Student: A tryptophan stands out on a strand at this site, near a helix bearing both greasy and acidic side chains. What are the proteins?

Tutor: The target is an ester cyclase from Actinomycetes, possibly just one domain, and its partner is an 83-residue minibinder. All structures and binding effects here are computed and would need testing at the bench.

Student: So we have the target sequence: MNLLEQKYERWNSRDFEGAAACYTEDGTHHDQTLGLTWTPKEFAEFTKLMFDVIPELRFEIVHSFQTDSYVAGELVMYGRFENDIGDVKATGKPLKVHVATFGEIRDGKIHRMTDYYNKLELTGEA

And the starting binder: MMTREEMKKRFAMKLVFRAAYVSNGLVELEDARDGLAKIVREVREKGLSPQEVIDAARSLLRRLGGDTEEARELLDLAERIAR

Predicted starting complex, target first:
């Protein structure tokens, strides 16, 4: 089971500390779409907040690939907005966000992970 | 059950996402006013200080890398609404 699979299995099980442990101690997670960079602990803390809005949020790995130095994958994030996020209205419609993710590996762990996605799919406008 | 600090962090993060959306062209600043007013009202309804929430959002943006000129303008607007 590669690092991406381990991370998202733990994340989907709501083991956010276990998901963060897939990263090196000084690792980072970058949201390229919003220009925000998280420590693994911050990533875990702030992704928990999404459950107040999207309680059924989960990730499915469509494809993944790992070498000694890199892990990459195509993900789909599923959910349903139950509360508004600012100006994004809760529609009740299924959320489906396609994510490309790429990571650098150090010492058998994720050292730097970057997510790319279409922001209109996150807001429900795509 | 959320603590007061957890509620403050949650509201601050809502502002951070708003600021990031404006910075990235998803929402125009002039269109964000009603949403910001709603957040300020909700903060008050929970017994929290809007200024403390806004200050927390500024601090989060500086750490997370989203502290752009547009993001600061969004938060300045939130402060004006909160007065």
């Amino acid at each position: 089971m590669n690092l991406l699979e381990q991370k998202y299995e733990r994340w989907n099980s709501r083991d956010f500390e276990g998901a963060a442990a897939c990263y090196t101690e000084d690792g980072t997670h970058h949201d390229q779409t919003l220009g925000l960079t998280w420590t693994p602990k911050e990533f875990a803390e702030f992704t928990k907040l999404m459950f107040d809005v999207i309680p059924e949020l989960r990730f499915e790995i469509v494809h993944s690939f790992q070498t000694d130095s890199y892990v990459a994958g195509e993900l789909v994030m599923y959910g349903r907005f139950e509360n508004d996020i600012g100006d994004v209205k809760a529609t009740g419609k299924p959320l489906k966000v396609h994510v490309a993710t790429f990571g650098e590996i150090r010492d058998g762990k994720i050292h730097r992970m970057t997510d790319y996605y279409n922001k209109l799919e996150l807001t429900g406008e795509a | 059950m959320m603590t007061r600090e957890e509620m403050k962090k949650r509201f601050a993060m809502k502002l951070v996402f708003r600021a990031a959306y404006v910075s990235n062209g998803l929402v125009e600043l002039e269109d964000a006013r009603d949403g910001l007013a709603k957040i300020v009202r909700e903060v008050r309804e929970k017994g929290l200080s809007p200024q403390e929430v806004i200050d927390a959002a500024r601090s989060l943006l500086r750490r997370l890398g989203g502290d752009t000129e547009e993001a600061r303008e969004l938060l300045d607007l939130a402060e004006r609404i909160a007065r």

What happens when the binder takes R10L, L26R and L64G?

Tutor: Predicted affinity decreases sharply. Originally R10 pairs with target D52, L26 rests against target K119, and L64 lies on the target's tryptophan, W38. The variant cannot be placed reliably, and no single swap can be blamed.

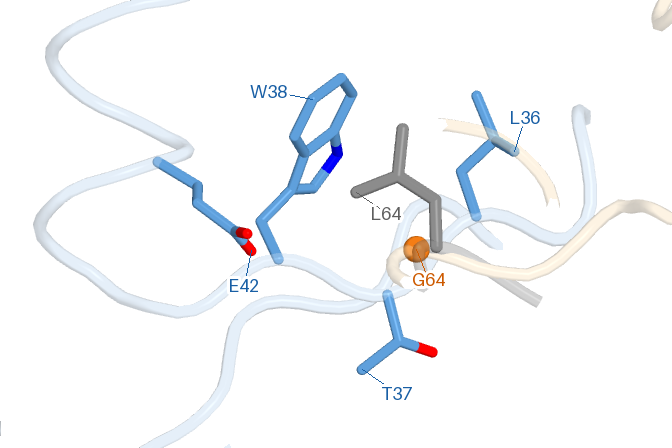
L64G overlaid on the earlier pose near target T37, W38 and E42, with the old side chain gray, the new orange and target residues blue. The close-ups each come from a single predicted structure, whose polar contacts are dashed; a bond that most other predictions lack is treated as absent in the text.

Student: What about A20F, in the binder's first helix?

Tutor: It is predicted to bind worse, with no dependable pose. Alanine sits against target L34, where a ring may not fit.

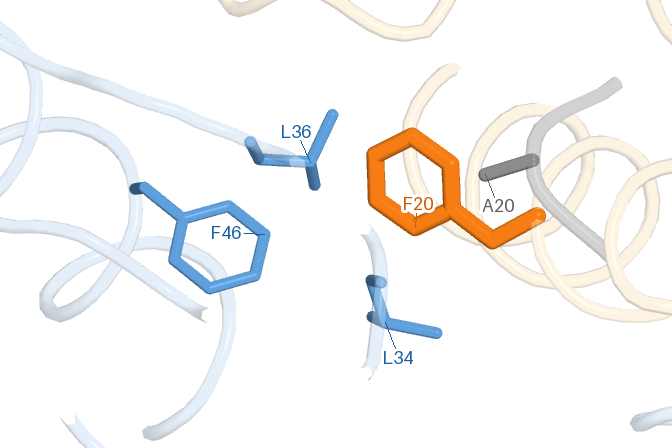
A20F beside target L34, L36 and F46.

Student: And V16Y, L26D and G65S together?

Tutor: They are predicted to be very harmful. V16 and G65 originally just graze target L36 and G35, while L26 meets target K119. The new arrangement is uncertain, so the cause is too.

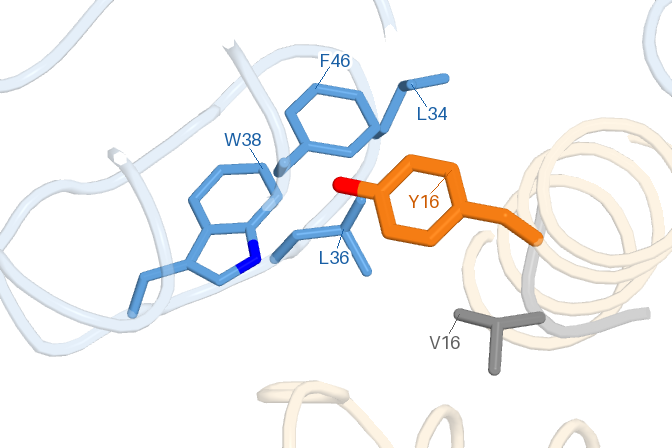
V16Y with target L34, L36, W38 and F46.

Student: How does L60Y fare, in the third helix?

Tutor: Predicted affinity is essentially unchanged. Leucine has no lasting contact with the target, and tyrosine only brushes target F46, while binder M13 loses target L49. We keep the starting design.

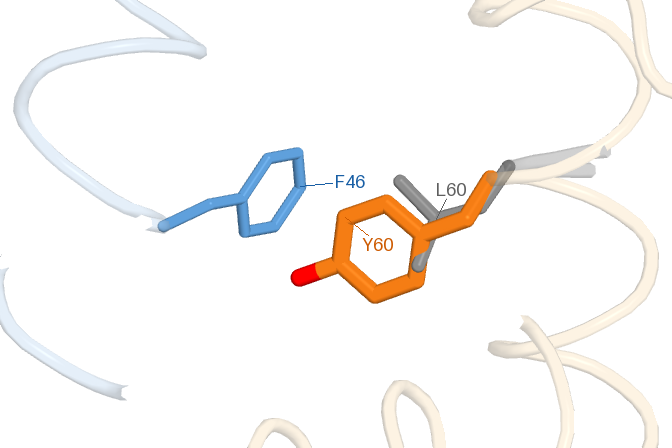
L60Y near target F46.

Student: Suppose we combine M13Y and G66V?

Tutor: Predicted affinity decreases, and no convincing pose emerges. Flexible M13 nestles among target W38, F46 and L49, and G66 skims target G35 and L36. Either a rigid ring or a branched side chain could crowd its neighbors.

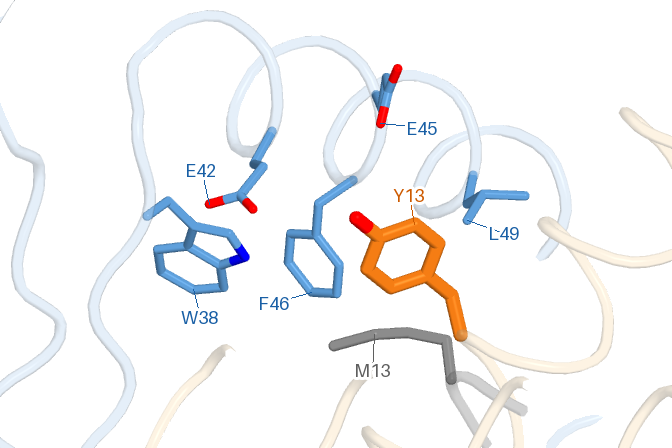
M13Y among target W38, E42, E45, F46 and L49.

Student: And M13P with L64N?

Tutor: That variant is predicted to bind worse, with its placement unresolved. Both original side chains cover target W38. Proline could distort the first helix, and asparagine offers less greasy surface.

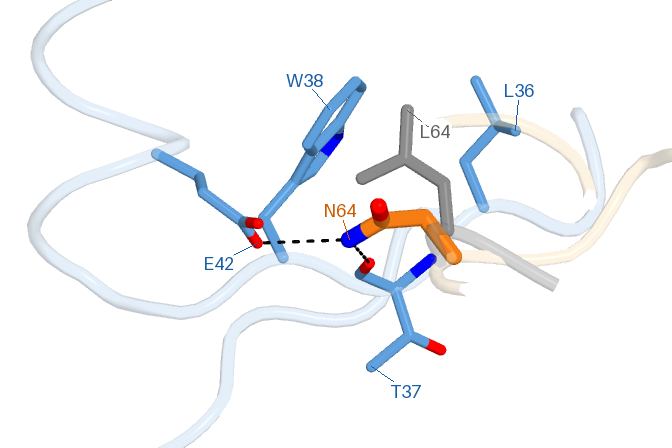
L64N beside target L36, T37, W38 and E42.

Student: What does G66R do alone?

Tutor: It is predicted to be severely harmful and leaves no trustworthy pose. This loop glycine only skims target G35 and L36, so I infer that what matters is its small size or backbone freedom.

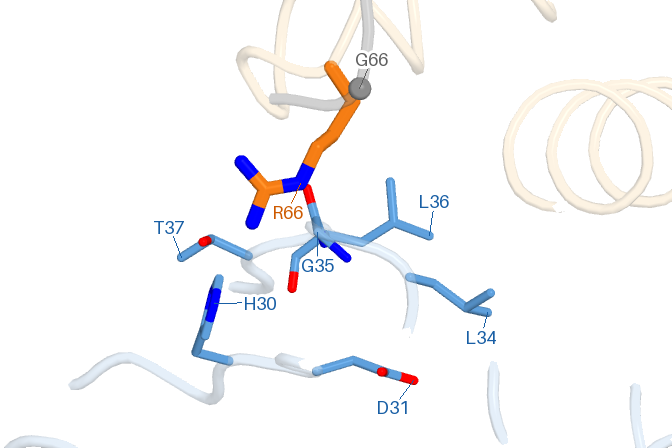
G66R overlaid on the earlier pose near target L34, G35, L36 and T37.

Student: What about R18H with L64R?

Tutor: Predicted affinity increases greatly, making this the best design so far. R64 retains leucine's backbone hydrogen bond to target T37 and its contact with W38, and adds a salt bridge to E42. Arginine suits such a spot, with a hydrocarbon stem for the ring and a positive tip for the acid. At binder position 18, histidine trades arginine's salt bridge to target D87 for hydrogen bonds. Binder F17 and Y21 also leave target L34, and the two swaps' contributions cannot be separated.

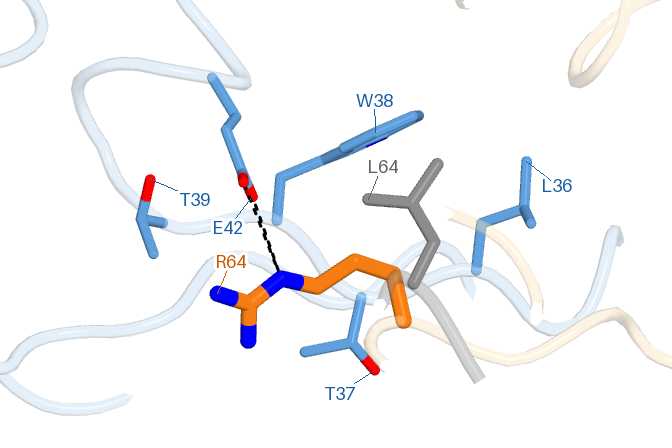
L64R with target T37, W38, T39 and E42.

Student: Building on that, what do K9R and R64M give?

Tutor: The pair is predicted to be harmless but no gain, and is not kept. Methionine lies along target L36, T37 and W38. Both positions lose their salt bridges to target E42, though R9 still pairs with E45. Opposing effects could be cancelling.

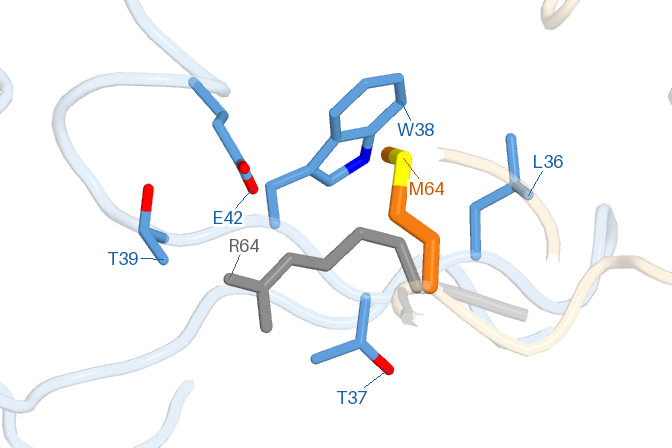
R64M beside target L36, T37, W38 and E42.

Student: And H18R with R64Q?

Tutor: This variant is predicted to bind much worse. Glutamine hydrogen-bonds to target W38 but cannot form the salt bridge with E42. R18 hardly reaches the target's loop, where histidine bonded to D87. Either loss may contribute.

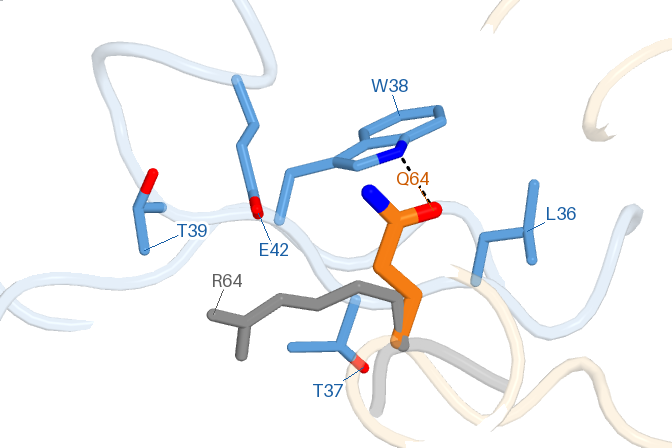
R64Q beside target T37, W38 and E42.

Student: How about K14Q, G65A and G66Y?

Tutor: Predicted affinity decreases steeply, and the pose becomes unreliable. In the best design so far, K14 touches target L49 and I85, G65 grazes G35 and L36, and G66 forms a backbone hydrogen bond with G35. Replacing the glycines may disrupt that close approach, though K14Q could matter too.

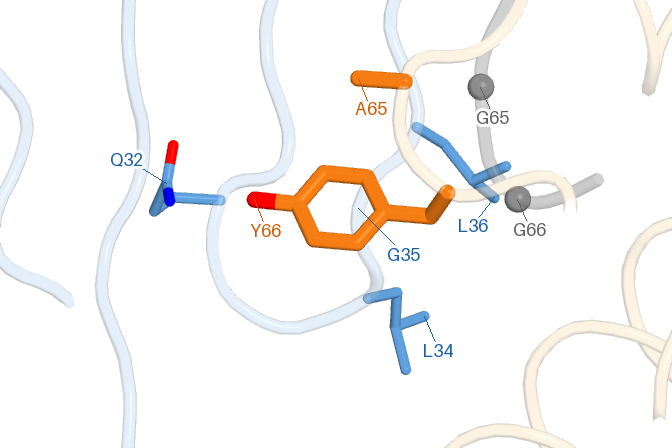
G66Y and G65A overlaid on the earlier pose near target Q32, L34, G35 and L36.

Student: What comes of R10Y, F17W and H18R?

Tutor: Together they are predicted to be helpful, and all three carry forward. Y10 stays on target L49 and replaces the salt bridge to D52 with a hydrogen bond. F17 touches target F46, M50, I85 and V88, whereas W17 spans F46, L49, M50 and V53, plausibly filling that hydrophobic patch more fully. R18 touches target G86 but lacks histidine's bonds to D87. No one swap can claim the gain, but arginine at 18 is evidently tolerated here.

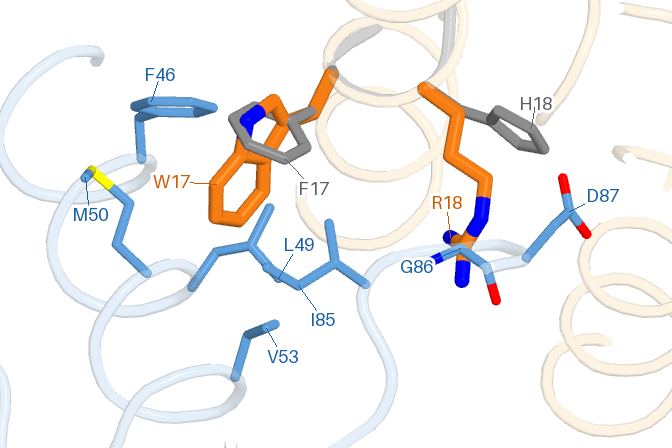
F17W and H18R with target F46, L49, M50, V53, G86 and D87.

Student: Then what does W17D do?

Tutor: It is predicted to bind far worse, with no credible pose. A short, charged side chain replaces the broad ring against target F46, L49, M50 and V53, probably sacrificing much of the hydrophobic contact.

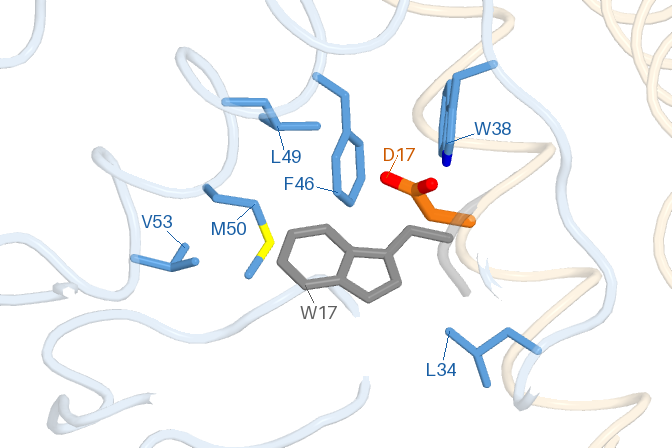
W17D facing target F46, L49, M50 and V53.

Student: And K9R by itself?

Tutor: Predicted affinity increases, so this becomes the best design so far. Lysine pairs with target E42 and E45, arginine only with E45, while binder W17 gains target I54. The contacts don't clearly explain the improvement.

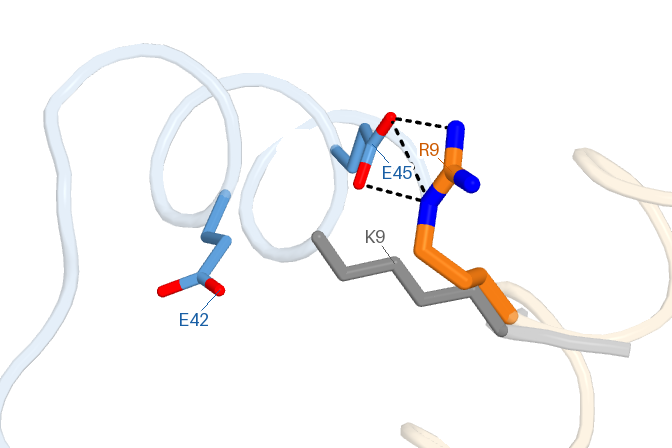
K9R near target E42 and E45.

Student: What about K14V?

Tutor: It is predicted to be harmful. Valine keeps lysine's contact with target L49 and adds I85, but binder W17 loses target I54, and Y21 loses target V88. The rearranged neighbors may outweigh the local gain.

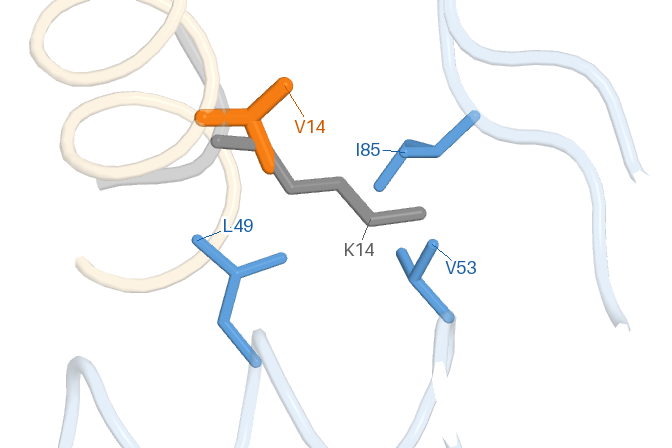
K14V with target L49, V53 and I85.

Student: And R64F?

Tutor: Predicted affinity decreases. Phenylalanine keeps the backbone bond to target T37 and touches W38 and E42, but the salt bridge disappears. Binder M13 also slips off W38 and E42. A neutral ring seems to fit this partly acidic spot less well.

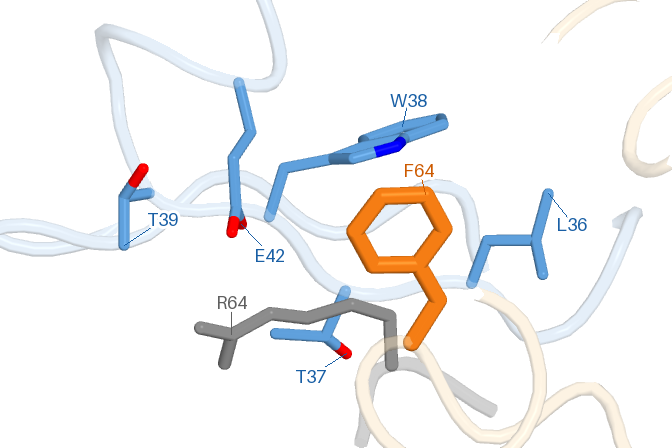
R64F beside target T37, W38 and E42.

Student: Which design comes out best overall?

Tutor: The one carrying K9R, R10Y, F17W and L64R. It has a confidently modelled interface and is predicted to bind far better than the start.

Its sequence is: MMTREEMKRYFAMKLVWRAAYVSNGLVELEDARDGLAKIVREVREKGLSPQEVIDAARSLLRRRGGDTEEARELLDLAERIAR

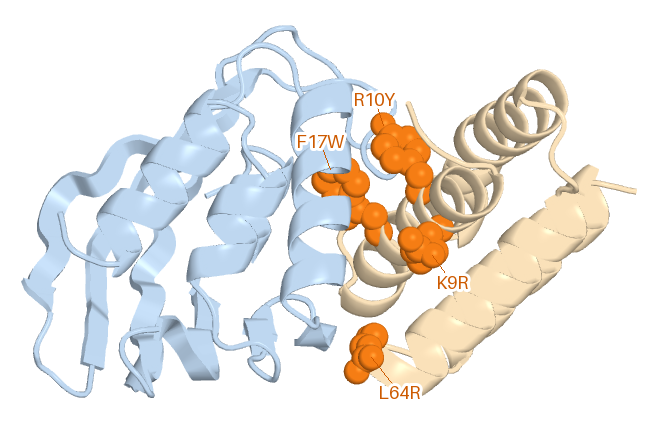
The final complex, with the target pale blue, the binder pale orange and side chains that differ from the start as orange spheres.

Student: So what does this target want from a binder?

Tutor: The predictions favor a first helix that covers the target's hydrophobic surface: a large aromatic at 17 against F46, L49, M50 and V53, and a small residue at 20 beside L34. The best design also has methionine at 13 on W38 and F46, and tyrosine at 10 reaching L49 and D52, though neither is tested alone.

Around that core, they favor arginine at 9 for target E45, lysine over valine at 14, and arginine at 64, lying on W38 and pairing with E42. Glycine at 66 lets the binder's backbone meet target G35. They argue against an acid at 17, a bulky ring at 20, phenylalanine at 64 and larger residues at 66.